# Mutating a nanobody against a Klebsiella DinI-like protein

The target was a DinI-like family protein from Klebsiella.

Target sequence: MDIVINVQKSLVEEVAPGKVEVYIAELKNRLALFYPSAEITVTAEERRNYIKVNDPVNITDEQTVSTITDEIFNSGEWRYL

Starting nanobody, numbered sequentially rather than by an antibody scheme: QLQLVETGGGLVKPGGSLRLSCVVSGFNIRVYAMAWVRQAPGKELEWVSTILSLRGITYYEDSVRGRFTISTDNAKNTLYLQMSSLKPEDTAVYYCARVRGPGPGRGSAYDPWGQGTQVTVSS

Co-folded model of the target and the binder:
Amino acid sequence: MDIVINVQKSLVEEVAPGKVEVYIAELKNRLALFYPSAEITVTAEERRNYIKVNDPVNITDEQTVSTITDEIFNSGEWRYL
Amino acid sequence: QLQLVETGGGLVKPGGSLRLSCVVSGFNIRVYAMAWVRQAPGKELEWVSTILSLRGITYYEDSVRGRFTISTDNAKNTLYLQMSSLKPEDTAVYYCARVRGPGPGRGSAYDPWGQGTQVTVSS
Repeated sequence: MDIVINVQKSLVEEVAPGKVEVYIAELKNRLALFYPSAEITVTAEERRNYIKVNDPVNITDEQTVSTITDEIFNSGEWRYL
Repeated sequence: QLQLVETGGGLVKPGGSLRLSCVVSGFNIRVYAMAWVRQAPGKELEWVSTILSLRGITYYEDSVRGRFTISTDNAKNTLYLQMSSLKPEDTAVYYCARVRGPGPGRGSAYDPWGQGTQVTVSS
């Protein structure tokens, strides 16, 4: 199972200038707790946000990854690290 | 403000049962790994159990497996620990905590924590 996420860099910079790498690290760490065996790739580029789960184990895996990702971004805790 | 409030502790005889509750505000427990940890007098913190609600996965320390059940009510943002077949060795302050990693239990970091609830198992 592979998890591939692109985060739109300008969106992260708008809400927390200089915190892109902090956000990426927090997202990878949190997803690794739920999916310890997955290959997790998180990039920050000017492209649109993108989430893809390849070779899911359960039909709900992509929704679960999306739900976790949205909560991490919206929680705001990473903005103050 | 992140807040975790444990309740349900008390004095119980060996073989008895208790249900601990942890009401959480400030974050959605559904999307985090949540744990119970405990500390007996004069001892180090001991991880008890972890739940990943979105995946339906539970983990237990060996000494409590088969006796304790971790669960959540996501609608109430509340974490539970159902304890049965209680032993004097289970006497401790029980804390509800959010798991930060690495890993889901033993050796992991936790933030935030609750204030704890005392469980005393005595004749």

All structures and effects described here were predicted, not measured, and real binding may differ.

## Mutant 1: L52I+G103D

L52I+G103D seemed to leave predicted affinity lower, so the starting nanobody remained the baseline. In CDR2, I52 lay against target F34 as leucine had, but neighbouring L54 lost target I68. In CDR3, D103 gave up glycine's faint contact with target L33. Either mutation could have been responsible.

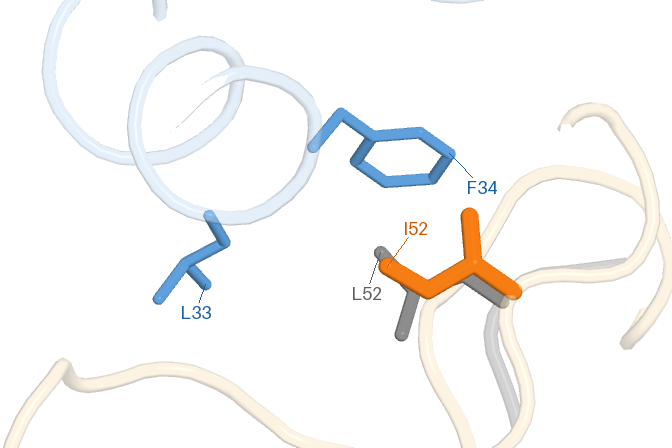
L52I beside target L33 and F34, with the old side chain gray, the new one orange and target residues blue. Throughout, dashed lines are the polar contacts of just the one model drawn; the text follows the consensus of the predictions, so the two can differ.

## Mutant 2: Y32N+R55D

For Y32N+R55D, the model expected binding to fall sharply. Y32 in CDR1 had hydrogen-bonded to target R30, while R55 in CDR2 had rested on target F34 and Y35 and bonded to the F34 backbone. The mutant could not be placed reliably, perhaps because the shorter side chains could not reach these partners.

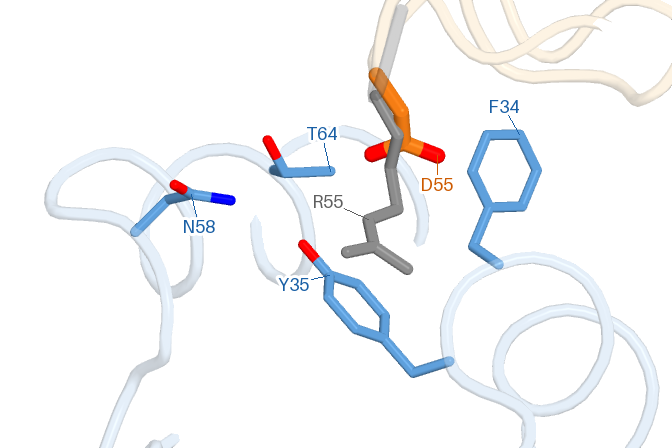
R55D overlaid on the baseline pose, near target F34, Y35, N58 and T64.

## Mutant 3: V31T+A33P

When it came to V31T+A33P, predicted binding got better, and this CDR1 pair entered the baseline. T31 kept valine's contact with target E71 and added backbone and side-chain hydrogen bonds to target R30. P33 settled against target L33 and F34, where alanine had only grazed F34.

The nanobody's own R30 also gained a salt bridge to target E71, although L54 lost target T64 and V99 loosened from target L33. Threonine's hydroxyl and proline's nonpolar ring may both have helped.

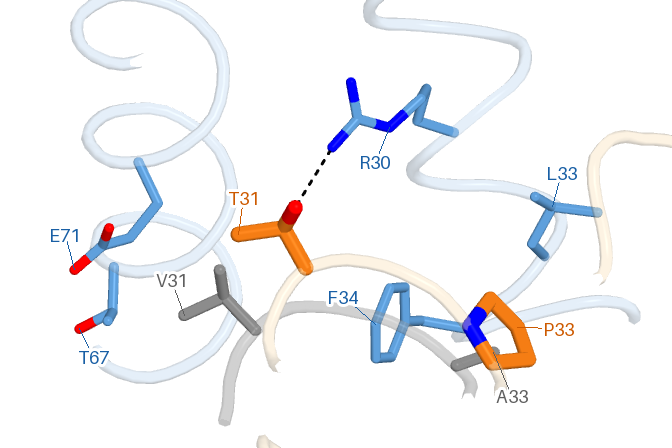
V31T+A33P with target R30, L33, F34, T67 and E71.

## Mutant 4: P102F+R106K

Following P102F+R106K, modelled binding was greatly reduced, and the pair was dropped. In CDR3, P102 had only brushed target L33, and R106 had no lasting partner. These sparse contacts did not explain why the mutant lacked a dependable pose.

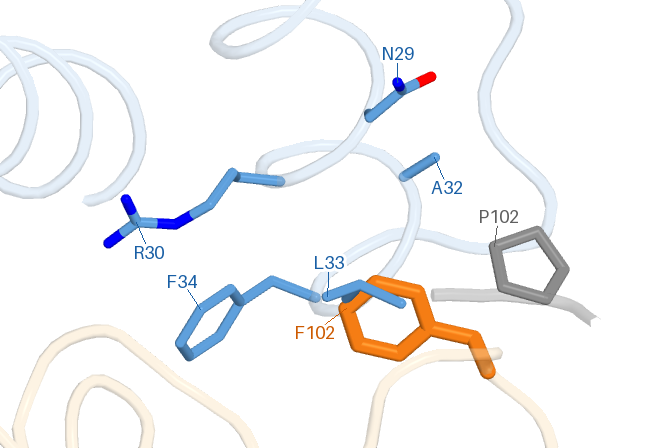
P102F overlaid on the baseline pose, near target N29, R30, A32, L33 and F34.

## Mutant 5: P102F

The computed verdict on P102F alone was strongly detrimental. Again no trustworthy complex emerged, so R106K was not needed for the loss. Phenylalanine apparently fitted poorly near target L33 in this version of the loop, for reasons the contacts left open.

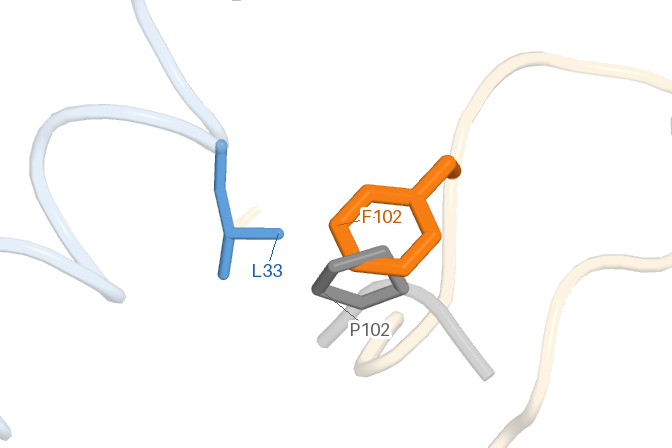
P102F superimposed on the baseline pose beside target L33.

## Mutant 6: N28T+G107L

N28T+G107L appeared to leave predicted affinity higher, and both mutations were kept. N28 in CDR1 had skimmed target E71 and E77, whereas T28 made a backbone hydrogen bond to E77. Position 107 in CDR3 had no stable target contact before or after. The new bond offered a plausible explanation, but leucine could also have acted indirectly on loop shape.

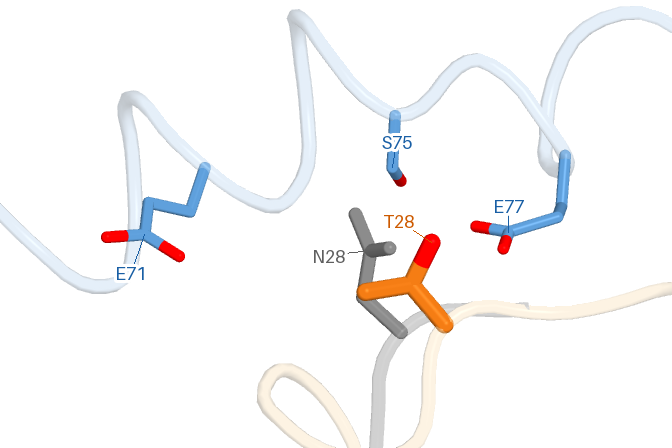
N28T near target E71, S75 and E77.

## Mutant 7: G101W+G103D

For G101W+G103D, the model expected binding to rise, and this became the baseline. G101 had hardly reached target L33, while W101 lay against target N29. Position 103 still had no steady partner.

Nearby, nanobody R100 gained a backbone hydrogen bond to target N29 and escaped the like charge of target R30, and P102 closed onto target L33. Replacing flexible glycines may have favored a better-fitting CDR3 shape, though neither mutation was tested alone.

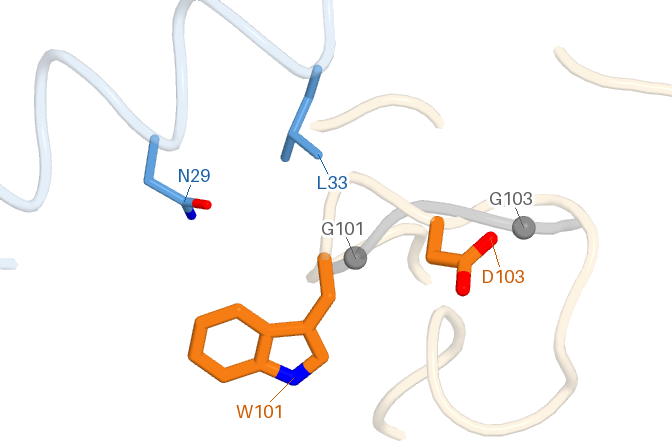
G101W+G103D with target N29 and L33.

## Mutant 8: Y32R+L52Q

With Y32R+L52Q, predicted binding got much worse, and the baseline stood. R32 formed salt bridges with target E71 and E77, but traded tyrosine's hydrogen bond to target R30 for a close approach of positive charges. Q52 stayed on target F34 and bonded to the target L33 backbone.

Elsewhere, nanobody T28 lost its bond to target E77, and T31 its side-chain bond to target R30. Repulsion, or a polar amide on a hydrophobic patch, may have outweighed the new attractions.

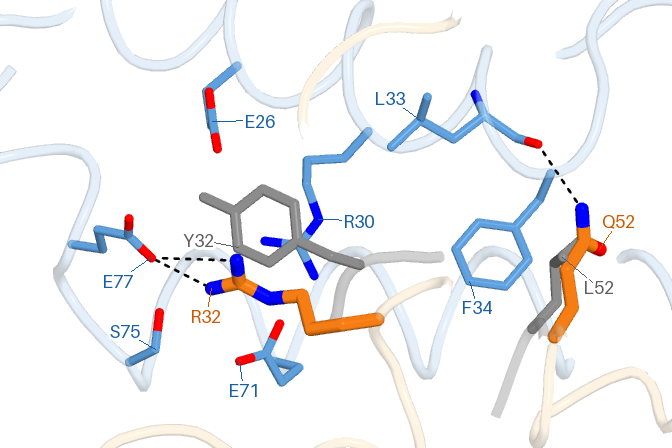
Y32R+L52Q among target R30, L33, F34, E71 and E77.

## Mutant 9: R100Y

Following R100Y, computed binding was reduced, so arginine stayed. It had made a salt bridge with target E26 and a backbone hydrogen bond to target N29, while tyrosine merely brushed target E26 and L33. Nanobody W101 and P102 also lost their packing, although Y32 gained a bond to E26. The charge pair probably helped anchor this stretch of CDR3.

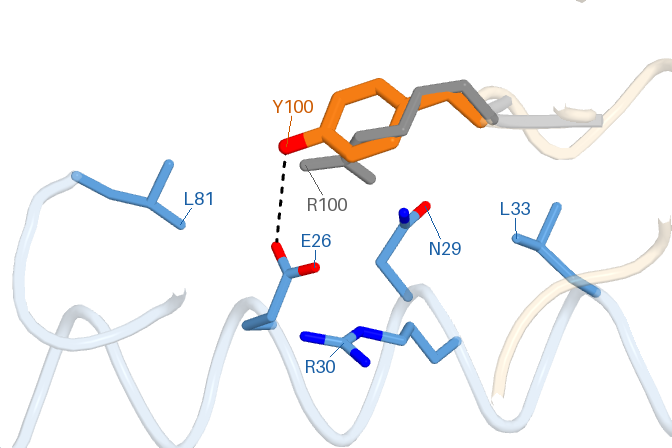
R100Y with target E26, N29, R30, L33 and L81.

## Mutant 10: L54Y+R55W

The model judged L54Y+R55W strongly detrimental, and it was discarded. L54 had nestled among target F34, I68 and E71, with R55 bonded to the F34 backbone. No reliable pose was found, possibly because adjacent aromatic rings crowded CDR2 or because arginine's bond was missed.

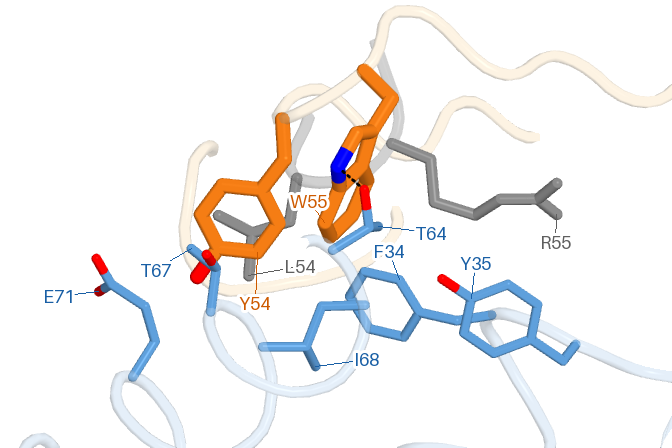
L54Y+R55W with target F34, Y35, T64, T67, I68 and E71.

## Mutant 11: P102Y

P102Y seemed to leave modelled affinity higher, and it joined the baseline. Proline had rested only on target L33, but tyrosine spread across target A32, L33 and P36 and made a backbone hydrogen bond to target N29.

Nanobody T31 gained a bond to target E71, and L54 shifted from target F34 toward T64 and T67. Nanobody T28 and R30 lost their links to target E77 and E71, respectively.

Broader packing probably helped. The contrast with P102F could reflect tyrosine's hydroxyl or the mutations acquired in between, notably the flanking W101 and D103.

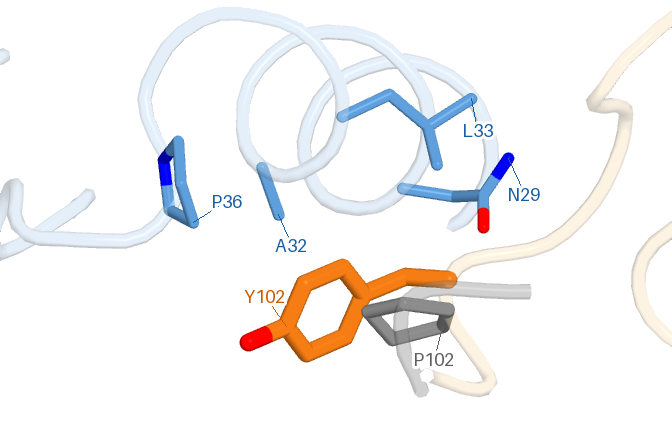
P102Y with target N29, A32, L33 and P36.

## Mutant 12: L52I

For L52I alone, the model expected binding to fall, and leucine was retained. Both isomers contacted target F34, but T31 lost its bond to target E71 and L54 exchanged target T67 for F34. Nanobody R30 regained its salt bridge with E71. Branching closer to the backbone may have nudged the surrounding loops into a poorer fit.

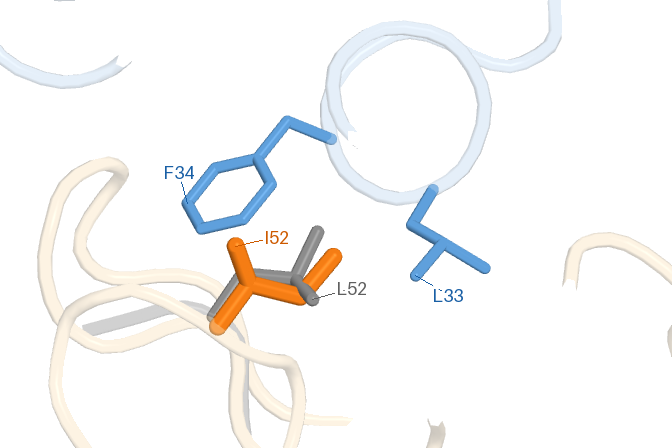
L52I next to target L33 and F34.

## Mutant 13: L54S+W101R

When it came to L54S+W101R, predicted binding got far worse, and neither mutation was kept. L54 had covered target T64, T67 and I68, whereas the small serine reached only I68. Position 101 touched the target lightly with either side chain.

Despite some new CDR1 contacts, T31 lost its bonds to target R30 and E71, and R98 its salt bridge to target E77. Thinner CDR2 packing was a plausible cause, though W101R may have contributed.

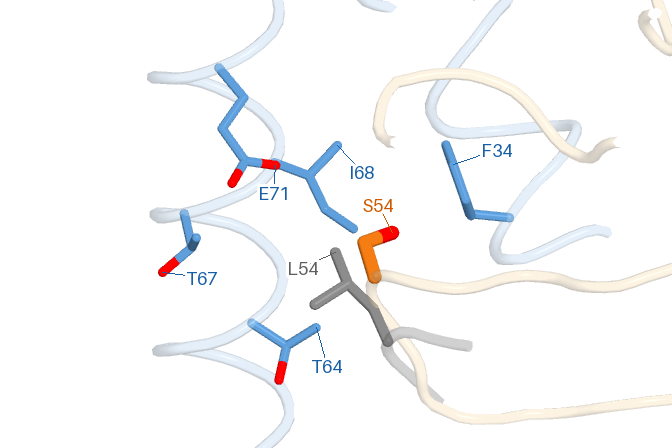
L54S with target F34, T64, T67, I68 and E71.

## Mutant 14: T31V+L52I

Following T31V+L52I, expected binding was greatly reduced, leaving the baseline unchanged. I52 still met target F34. V31 kept the backbone bond to target R30 and the packing against target E71, but had no hydroxyl to bond with E71. The loss exceeded that of L52I alone, suggesting that threonine mattered in its own right.

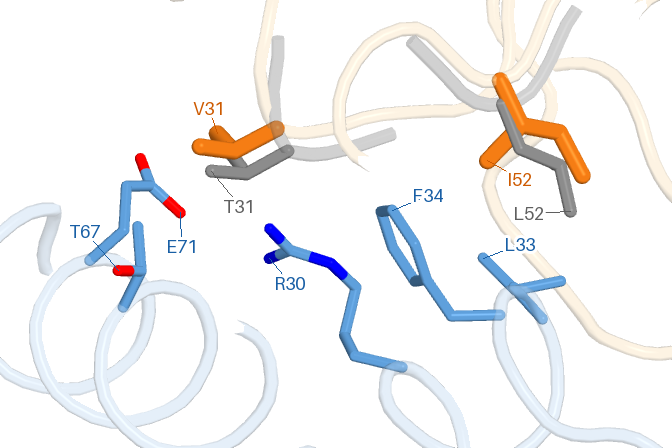
T31V+L52I with target R30, L33, F34, T67 and E71.

## Mutant 15: V99D

The predicted verdict on V99D was strongly detrimental, so valine stayed. It had made only glancing contact with target L33, yet the mutant could not be positioned with confidence. A carboxylate may have been costly beside that nonpolar residue, or may have disturbed CDR3.

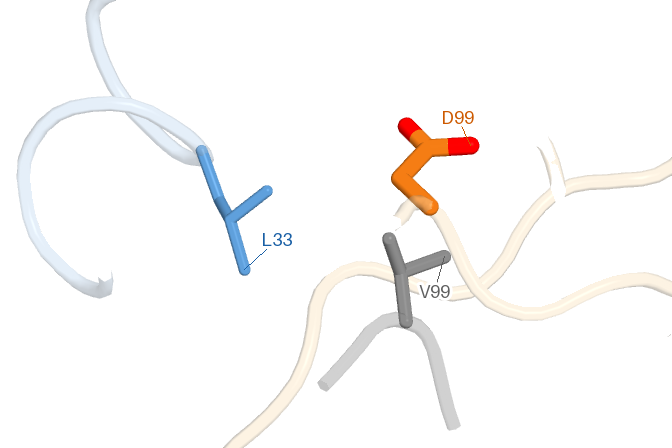
V99D beside target L33.

## Mutant 16: R98Y+R100D

R98Y+R100D appeared to leave predicted affinity far lower and was set aside. R98 had formed a salt bridge with target E77, and R100 with target E26 and E77. No credible pose remained, probably because the mutations removed positive charge and brought a negative one toward these glutamates.

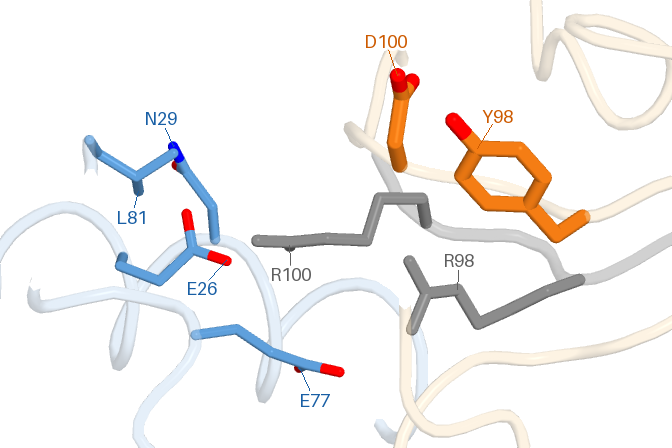
R98Y+R100D with target E26, N29, E77 and L81.

## Mutant 17: P33G+R55S

For P33G+R55S, the model expected binding to fall steeply, and the baseline held. P33 had lain against target L33 and F34, and R55 had engaged target F34 and Y35. The mutant's placement was uncertain, but both smaller residues would plausibly have left this patch less well covered.

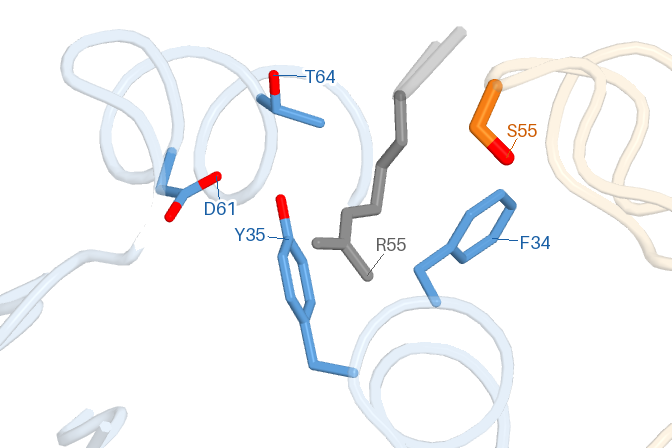
R55S with target F34, Y35, D61 and T64.

## What the predictions favored

The best design was mutant 11, carrying N28T+V31T+A33P+G101W+P102Y+G103D+G107L. Its predicted binding was far better than the starting nanobody's, and its interface was modelled with confidence.

Final sequence: QLQLVETGGGLVKPGGSLRLSCVVSGFTIRTYPMAWVRQAPGKELEWVSTILSLRGITYYEDSVRGRFTISTDNAKNTLYLQMSSLKPEDTAVYYCARVRWYDPGRLSAYDPWGQGTQVTVSS

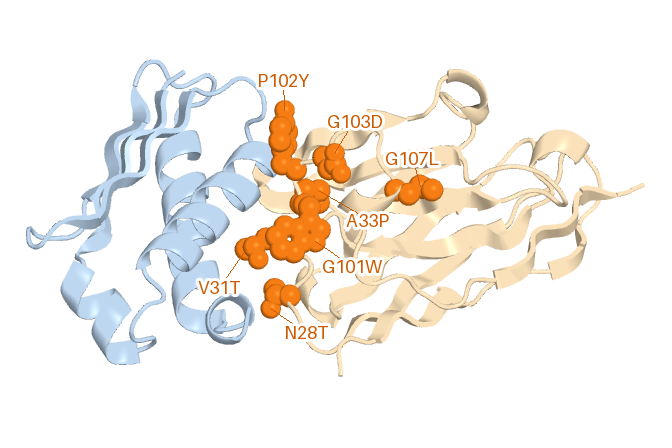
The final complex, with the target pale blue, the nanobody pale orange and side chains that differ from the start as orange spheres.

The predictions favored a binder that covered the target's largely hydrophobic stretch from A32 to P36, using P33, L52, the long hydrogen-bonding R55 and, in the final CDR3 context, Y102. Alongside these, aliphatic L54 lay across target T64, T67 and I68.

On the charged surface, they favored hydroxyl-bearing T31 and Y32 near target R30, E71 and E77, and positive R98 and R100 facing target E77 and E26.

Single mutations argued against isoleucine at binder position 52, aspartate at 99, tyrosine at 100 and, at least between glycines, phenylalanine at 102. Paired mutations suggested, less directly, avoiding valine at 31, positive charge at 32, acid at 100, smaller side chains at 32, 33, 54 or 55, and bulky aromatics at 54 and 55.